Student: The target is a Zn-ribbon domain-containing OB-fold protein from Nitrospirota.

Target sequence: MARKKKEPRPDVVPFEIPDRIEMNYRYSYGGISPFFRAIKEEANLLGSRCARCKKTYLPPRINCSQCYRPTKWVPLGNEGTVITCTTVYYATSRFFSKTPFVCAYIRVDGADTLLLQNIILDDVTQARPGIRVRALFRPERKGEMADFYFVPV

Starting nanobody sequence: QVQLQESGGGLVMTGGSLRLSCAVSGRIPAYAIMAWFRQAPGKEREFVSGMSWYDGRTYSADSVKDRFTISRDKTKNTVYLQMNSLKPEDTAVYYCAAVDPLGITLSNLAEGVEYWGQGTQVTVSS

Predicted starting complex, target first:
């Protein structure tokens, strides 16, 4: 429904018409809302799979990047392998309470893509490609990436 | 091995304040949650407040979130519970705990406790 036009003519008495533009699930997370809902409600990693290309995405995609067809939701485990990682010593990284921290691309078992996430270690020097890791979810979750992180197995 | 020793309990009037301390011997893993639980006579032990050791993020039960504050001193390896505006229903034995949060929510955090303290009595009189 089109909004009523504002009429700035001085010979009329203006009144406000409250209006609301609501962009539901499509605005924040769009078609990957089930991924974030699984994090929040189930402490679970939910990937997406292209039936044609047999490629499993984590983070999920609603459409396959190769054939563009819709994907299907697939539950995944919580273990994976660090593919590449870096220790961040100097960031104006207000997303984290302290430095140093380890940020990594992790291939979760069953996924064909990489997930960017933090690894929490007692000794950051032990983070390296090839180590096995496991997702740990915070006990109170908002449905966001900060709700979980990885630790060594 | 981690050992936990609470202190700071006692008798206090309604509306008063107390600060509990939990001295930790041993190394607290970065992934751990340090938490306070309490158990009133005849009731189950319940979660009060907790802190993720790595980044200091805190969690509190709804019944205390406006009155109790968890904090830490990393140099003393000590966790605190500041209890303000105390009520008779806060009377309980308070326990410090070290929690492995794997597969755990706030409603069942006790299931992840690896180490319990011995407890300290808090009594709130009318």
């Amino acid at each position: 429904m089109a909004r009523k036009k504002k009429e700035p003519r001085p010979d009329v008495v203006p009144f406000e018409i409250p209006d609301r533009i609501e962009m539901n699930y499509r605005y924040s997370y769009g078609g990957i809302s089930p991924f974030f809902r699984a994090i929040k409600e189930e402490a679970n990693l939910l990937g997406s799979r292209c039936a044609r290309c047999k490629k499993t995405y984590l983070p999920p995609r609603i459409n396959c990047s190769q054939c563009y067809r819709p994907t299907k939701w697939v539950p995944l485990g919580n273990e994976g392998t660090v593919i590449t990682c870096t220790t961040v010593y100097y960031a104006t990284s207000r997303f984290f309470s302290k430095t140093p921290f380890v940020c990594a691309y992790i291939r979760v078992d069953g996924a064909d893509t990489l997930l960017l996430q933090n690894i929490i270690l007692d000794d950051v020097t032990q983070a390296r490609p090839g180590i096995r890791v496991r997702a740990l979810f915070r006990p109170e979750r908002k449905g966001e990436m900060a709700d979980f992180y990885f630790v060594p197995v | 091995q981690v050992q936990l020793q609470e202190s700071g309990g006692g008798l206090v009037m309604t509306g008063g304040s107390l600060r509990l301390s939990c001295a930790v011997s041993g190394r607290i893993p970065a992934y751990a949650i340090m938490a306070w639980f309490r158990q009133a006579p005849g009731k189950e032990r319940e979660f009060v407040s907790g802190m993720s050791w790595y980044d200091g993020r805190t969690y509190s039960a709804d019944s205390v979130k406006d009155r109790f504050t968890i904090s830490r001193d990393k140099t003393k390896n000590t966790v605190y519970l500041q209890m303000n505006s105390l009520k008779p229903e806060d009377t309980a034995v308070y326990y410090c705990a070290a929690v492995d949060p794997l597969g755990i929510t706030l409603s069942n955090l006790a299931e992840g406790v690896e180490y319990w303290g011995q407890g300290t009595q808090v009594t709130v009189s009318s």

Tutor: All the structures and outcomes here are computed predictions, and none comes from an assay.

Student: Numbering sequentially along each chain, what happens with Tyr54→Pro and Arg57→Ser in the binder's CDR2? Tyr54 packs against target Ile120, and Arg57 rests on target Arg138, although both are positive.

Tutor: This design ranks lower than its parent, the starting nanobody, and has no reliable pose. Losing the ring or constraining the loop with proline may outweigh any relief from repulsion, but the two changes can't be separated.

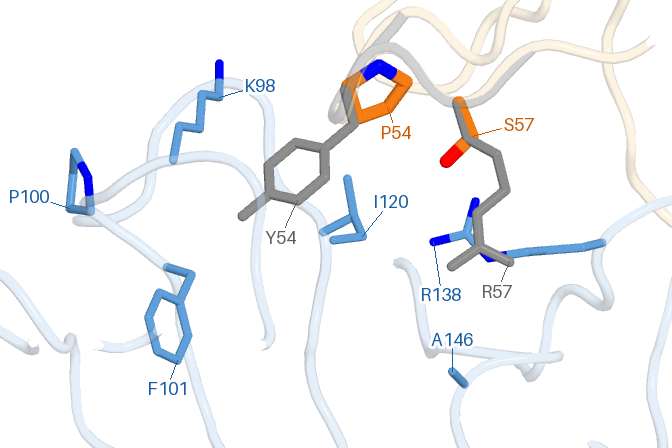
Tyr54→Pro and Arg57→Ser near target Ile120 and Arg138, with old side chains gray, new ones orange and target residues blue. These views use one predicted model apiece and draw its polar contacts as dashes; some don't hold up in repeat predictions, and the text doesn't count them.

Student: What about Tyr54→Lys with Tyr59→Ser? Binder Tyr59, also in CDR2, lies against target Pro139 and Glu140.

Tutor: It is predicted to bind far worse, and the model can't place it with confidence. Two aromatic contacts go at once, and lysine may bring unwelcome positive charge near target Arg138.

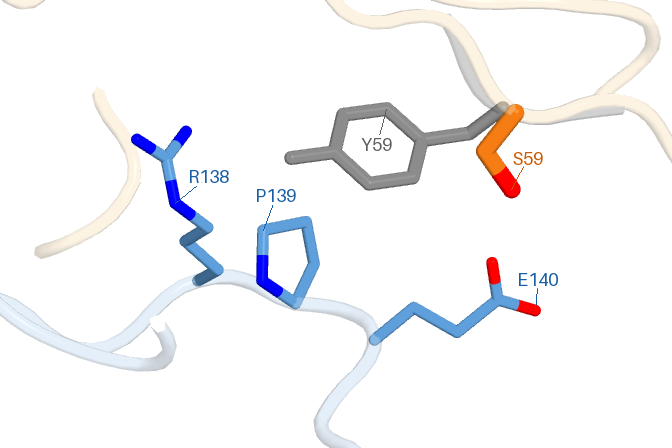
Tyr59→Ser beside target Arg138, Pro139 and Glu140.

Student: Binder Asp55 in CDR2 forms a salt bridge with target Arg138. How does Asp55→Ala fare?

Tutor: Predicted affinity decreases sharply, and no dependable pose emerges. Alanine can't pair with arginine, and since this is the only change, the salt bridge looks like a main anchor.

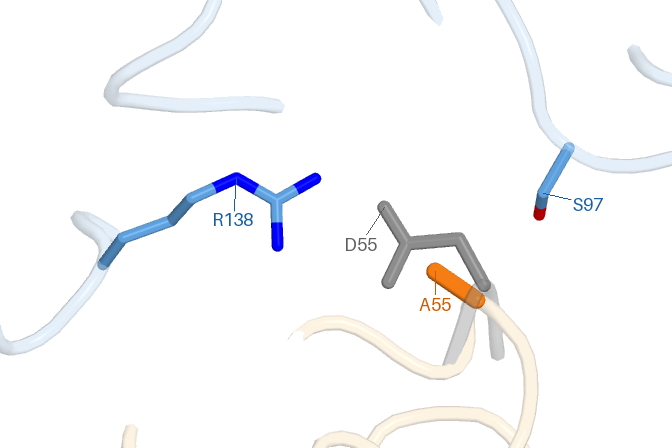
Asp55→Ala near target Ser97 and Arg138.

Student: And Tyr54→Ser with Arg57→Ser, replacing the residues that touch target Ile120 and Arg138?

Tutor: The predicted effect is negative, again with an uncertain pose. Proline's rigidity therefore seems unlikely to be the whole earlier problem. Two small serines probably leave too little packing surface.

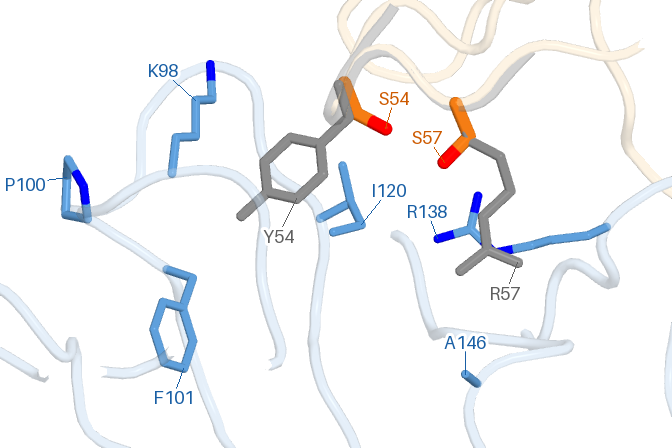
Tyr54→Ser and Arg57→Ser near target Ile120 and Arg138.

Student: Tyr59→Phe takes the hydroxyl off the ring that meets target Pro139 and Glu140. What follows?

Tutor: The change is predicted to be harmless, with about the same rank. Phenylalanine keeps both contacts, and binder Leu109 now packs against target Pro139. The ring apparently does the work here. The parent stays as it is.

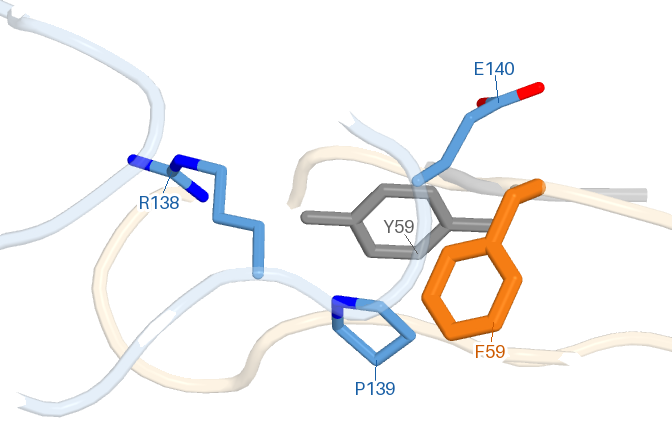
Tyr59→Phe beside target Pro139 and Glu140.

Student: What of Ala30→Leu with Asp55→Leu? Ala30, in the binder's CDR1, hydrogen-bonds through its backbone to target Asp122, while Asp55 pairs with target Arg138.

Tutor: The design ranks lower and lacks a trustworthy pose. The missing salt bridge is the likely cause, given the result with alanine at 55, though this pair doesn't isolate it.

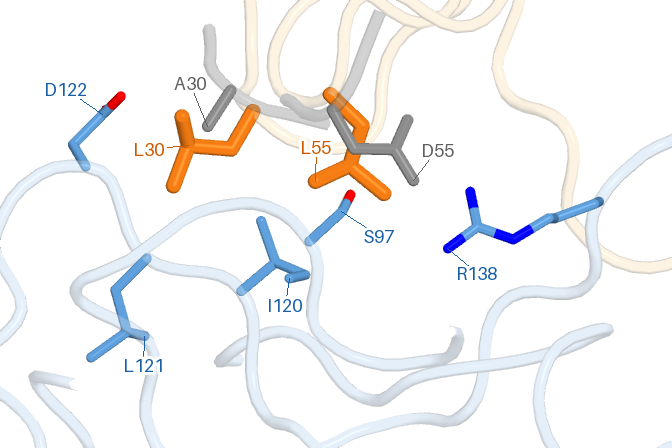
Ala30→Leu and Asp55→Leu near target Ile120, Asp122 and Arg138.

Student: Suppose Ala30→Leu, beside target Asp122, comes with Leu102→Ala instead. Leu102, in the binder's CDR3, packs against target Arg134 and Leu136.

Tutor: Predicted affinity is essentially unchanged, so the parent is retained. Leu30 packs along target Ile120, Leu121 and Asp122, while Ala102 only grazes its former partners. A gain may offset a loss, or neither may matter much.

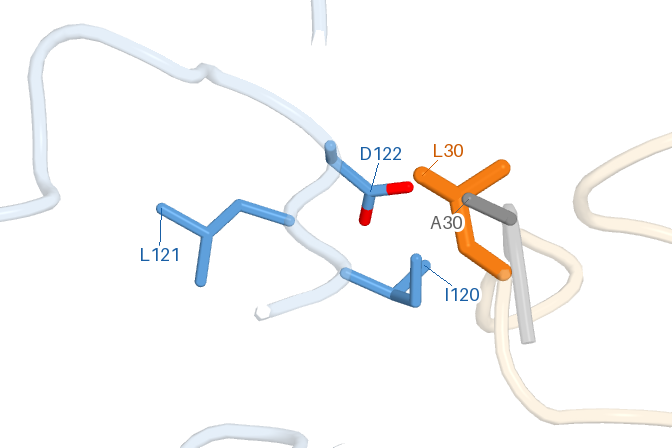
Ala30→Leu beside target Ile120, Leu121 and Asp122.

Student: Binder Leu109 in CDR3 only brushes target Pro139. What does Leu109→Gly do?

Tutor: It is predicted to be harmful, and the pose becomes uncertain. So faint a contact doesn't explain that. Perhaps leucine supports the loop's shape, which flexible glycine would loosen.

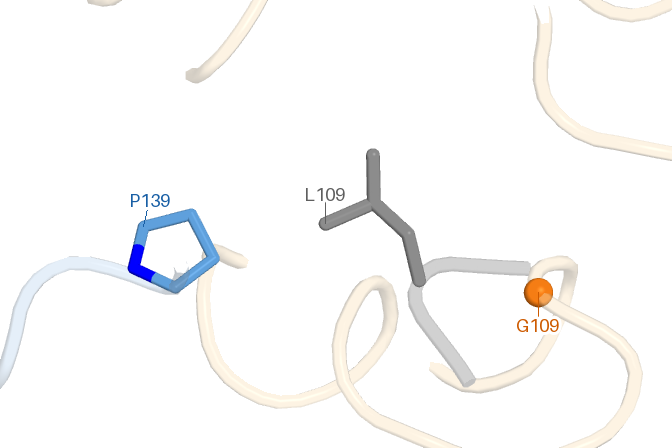
Leu109→Gly near target Pro139.

Student: How about Tyr54→Val and Leu102→Asn? The old residues touch target Ile120, and target Arg134 and Leu136, respectively.

Tutor: Together they are predicted to bind worse, with no convincing pose. Valine is hydrophobic but may be too short to replace a ring, and polar asparagine may suit target Leu136 poorly. Either could be responsible.

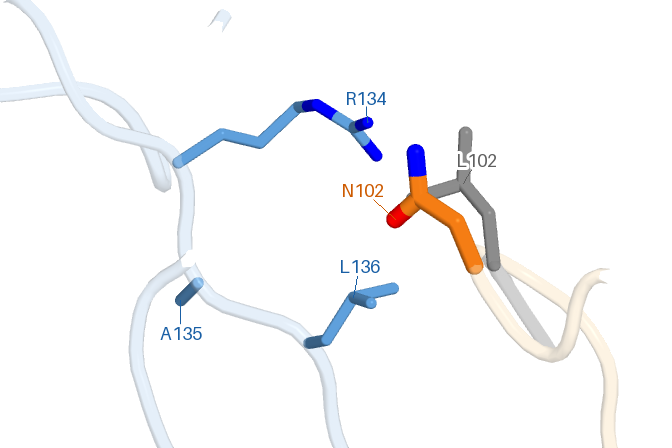
Leu102→Asn near target Arg134, Ala135 and Leu136.

Student: Binder Thr105 in CDR3 sits in light contact with target Pro139 and Arg141. What about Thr105→Arg?

Tutor: The predicted effect is neutral, and the change isn't kept. The arginine hydrogen-bonds to the backbone of target Glu41 but also approaches the positive target Arg141. Attraction and repulsion may cancel.

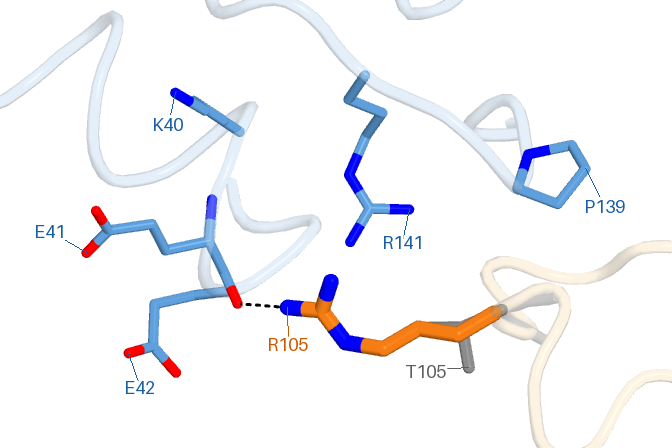
Thr105→Arg near target Glu41, Pro139 and Arg141.

Student: And Tyr54→Phe alone, at the contact with target Ile120?

Tutor: This design ranks higher and becomes the parent. Phe54 keeps that contact and adds packing against target Arg138 and Tyr149, while binder Pro101 settles on target Leu136. Without a hydroxyl that needs water or a polar partner, the ring can probably nestle more closely into this largely hydrophobic patch.

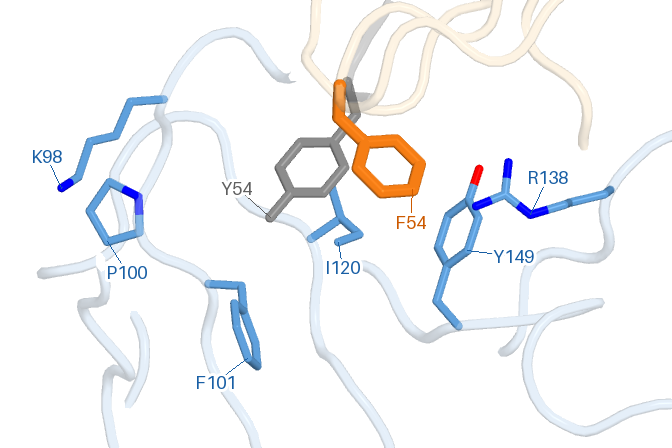
Tyr54→Phe among target Ile120, Arg138 and Tyr149.

Student: Nearby in the binder's CDR2, Ser52 makes only marginal contact with target Arg138. How does Ser52→Val do?

Tutor: Predicted affinity increases, so Val52 joins Phe54 in the parent. The valine just skims target Arg138 and Tyr149, and binder Leu102 loses its packing on target Leu136, so the contacts don't account for the gain. Valine might steady CDR2.

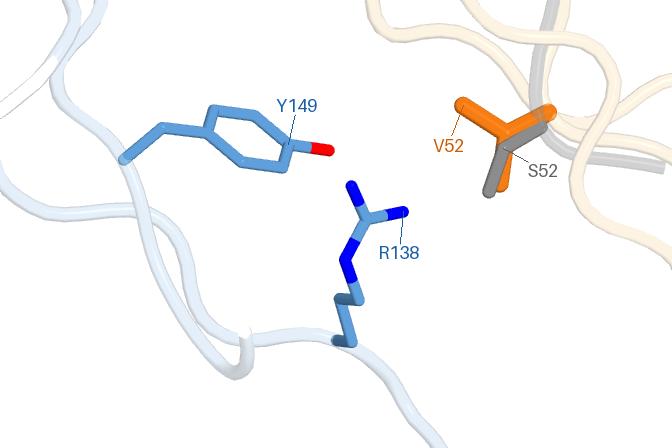
Ser52→Val near target Arg138 and Tyr149.

Student: In this parent, binder Phe54 packs against target Ile120 and Tyr149. What happens with Phe54→Leu?

Tutor: The design ranks far lower, and the model finds no reliable pose. Hydrophobicity alone seems insufficient. A broad, flat ring appears to be needed, which fits the designs containing proline, lysine, serine or valine here. Phe54 stays.

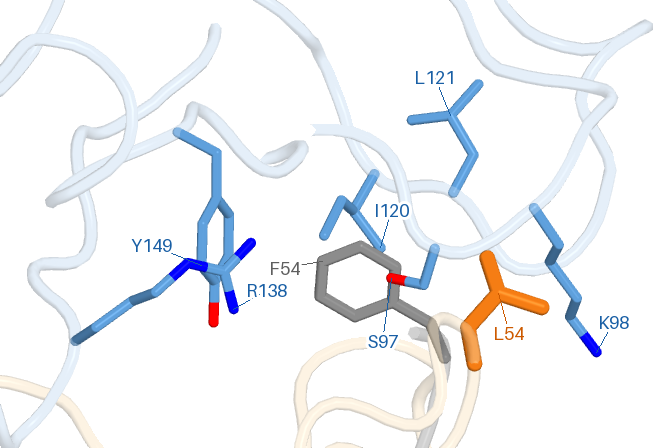
Phe54→Leu near target Ile120, Arg138 and Tyr149.

Student: Binder Ile33 in CDR1 rests against target Pro139. What about Ile33→Thr?

Tutor: It is predicted to be very harmful, leaving the pose in doubt. Threonine keeps the branched shape but is smaller and polar, so it probably covers the proline's nonpolar ring poorly.

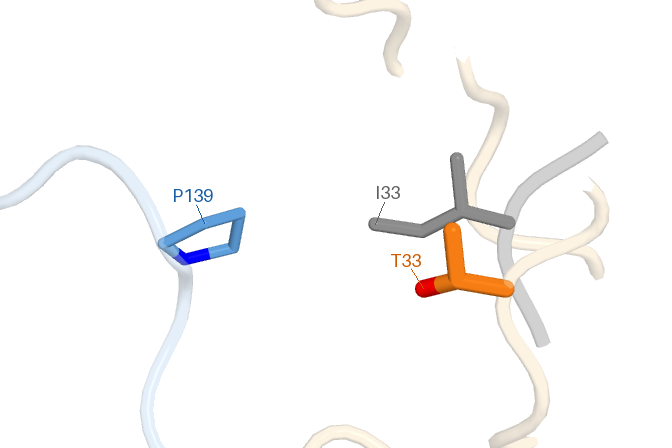
Ile33→Thr beside target Pro139.

Student: What do Gly103→Asn and Ile104→Asn do in the binder's CDR3? Gly103 has no consistent target contact, and Ile104 just grazes target Pro139.

Tutor: The pair is predicted to be helpful, and both enter the parent. Asn103 hydrogen-bonds to the backbone of target Ala135 and Phe137 and packs against target Leu136 and Phe137. Asn104 lightly touches target Pro139 and Arg141.

Elsewhere, binder Asp100 gains a salt bridge with target Arg134, which binder Leu102 no longer packs against. Binder Arg57 loses its packing on target Arg138 and moves near target Lys142. An asparagine amide can both donate and accept hydrogen bonds, which plausibly suits the exposed edge of this strand, but neither change can take the credit alone.

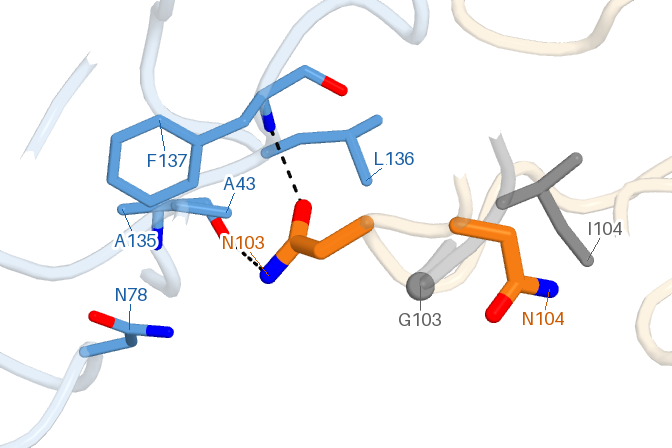
Gly103→Asn and Ile104→Asn near target Ala135, Leu136 and Phe137.

Student: Binder Arg57 now sits near two like charges, target Arg138 and Lys142, and Asn104 brushes target Pro139 and Arg141. What about Arg57→Thr with Asn104→Ile?

Tutor: The predicted effect is negative, so the parent stands. Thr57 hardly reaches target Arg138, and Ile104 grazes target Pro139. Binder Leu102 regains target Leu136, but the Asp100 salt bridge disappears, and Asn103 loses both its packing on Leu136 and its hydrogen bond to Phe137. Asn104 may help position its neighbors, although the change at 57 could also contribute.

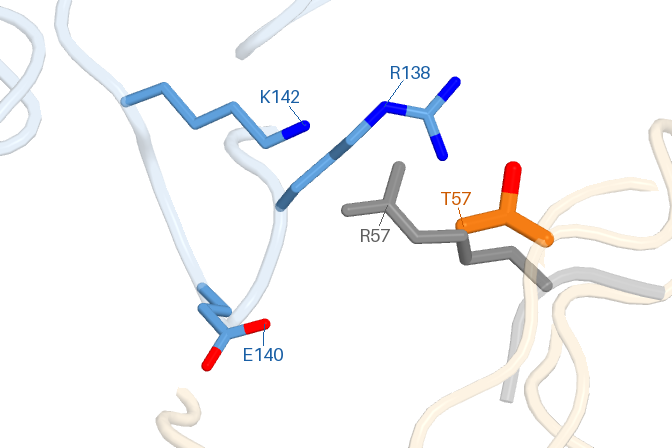
Arg57→Thr near target Arg138, Glu140 and Lys142.

Student: Binder Tyr59 and CDR3 residue Leu106 both pack against target Pro139 and Glu140. How do Tyr59→Lys and Leu106→Ile fare?

Tutor: Predicted affinity decreases greatly, and the pose shifts. Lys59 keeps only target Pro139, while Ile106 merely skims target Arg141. Binder Arg57 leaves target Lys142 and packs against Arg138, and binder Leu102 gains packing and a backbone hydrogen bond with target Arg134. However, Asp100 loses its salt bridge and Asn103 its packing on target Leu136. The ring and the leucine probably brace this target loop together, though their shares are unknown.

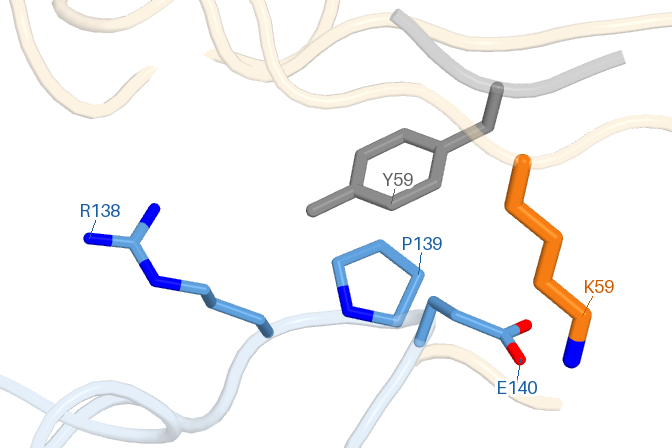
Tyr59→Lys beside target Arg138, Pro139 and Glu140.

Student: Which design is best overall?

Tutor: The one carrying Ser52→Val, Tyr54→Phe, Gly103→Asn and Ile104→Asn. It ranks far higher than the starting nanobody, and its interface is predicted with confidence.

Its sequence: QVQLQESGGGLVMTGGSLRLSCAVSGRIPAYAIMAWFRQAPGKEREFVSGMVWFDGRTYSADSVKDRFTISRDKTKNTVYLQMNSLKPEDTAVYYCAAVDPLNNTLSNLAEGVEYWGQGTQVTVSS

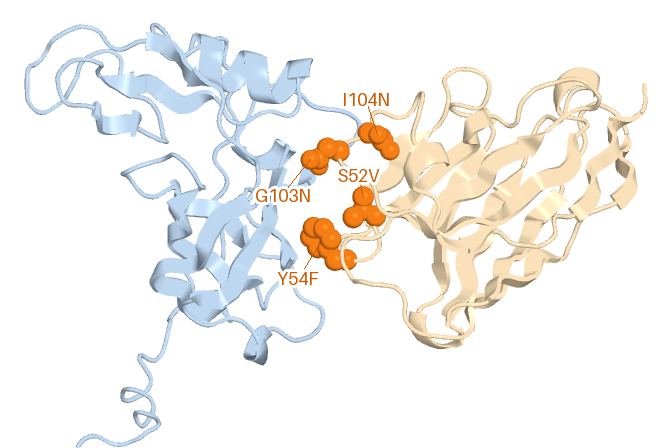
The whole final complex, with the target pale blue, the binder pale orange and side chains that differ from the start as orange spheres.

Student: So what does this target want from a binder?

Tutor: The predictions favor gripping the target's strand and loop from Arg134 to Glu140 with a mix of charge and close packing. An aspartate at binder position 55 pairs with target Arg138, and another at 100 pairs with target Arg134. Position 54 favors an aromatic ring against target Ile120 and Tyr149, with phenylalanine ahead of tyrosine, and valine is preferred to serine at 52.

Around target Pro139, the favored binder residues are hydrophobic: isoleucine at 33, tyrosine or phenylalanine at 59, and leucine at 106. The asparagines at 103 and 104 are favored as a pair, with 103 bonding to the target backbone. Binder Tyr31 and Pro101 cover target Leu136, and the backbone of Ala30 holds target Asp122.

The predictions argue against removing the charge at 55, losing the ring at 54, or placing threonine at 33 or glycine at 109. Designs that lose the ring at 59 or replace Arg57 also rank lower, though always with a second change. Even an apparent charge clash, then, is no guarantee that replacing a residue will improve predicted binding.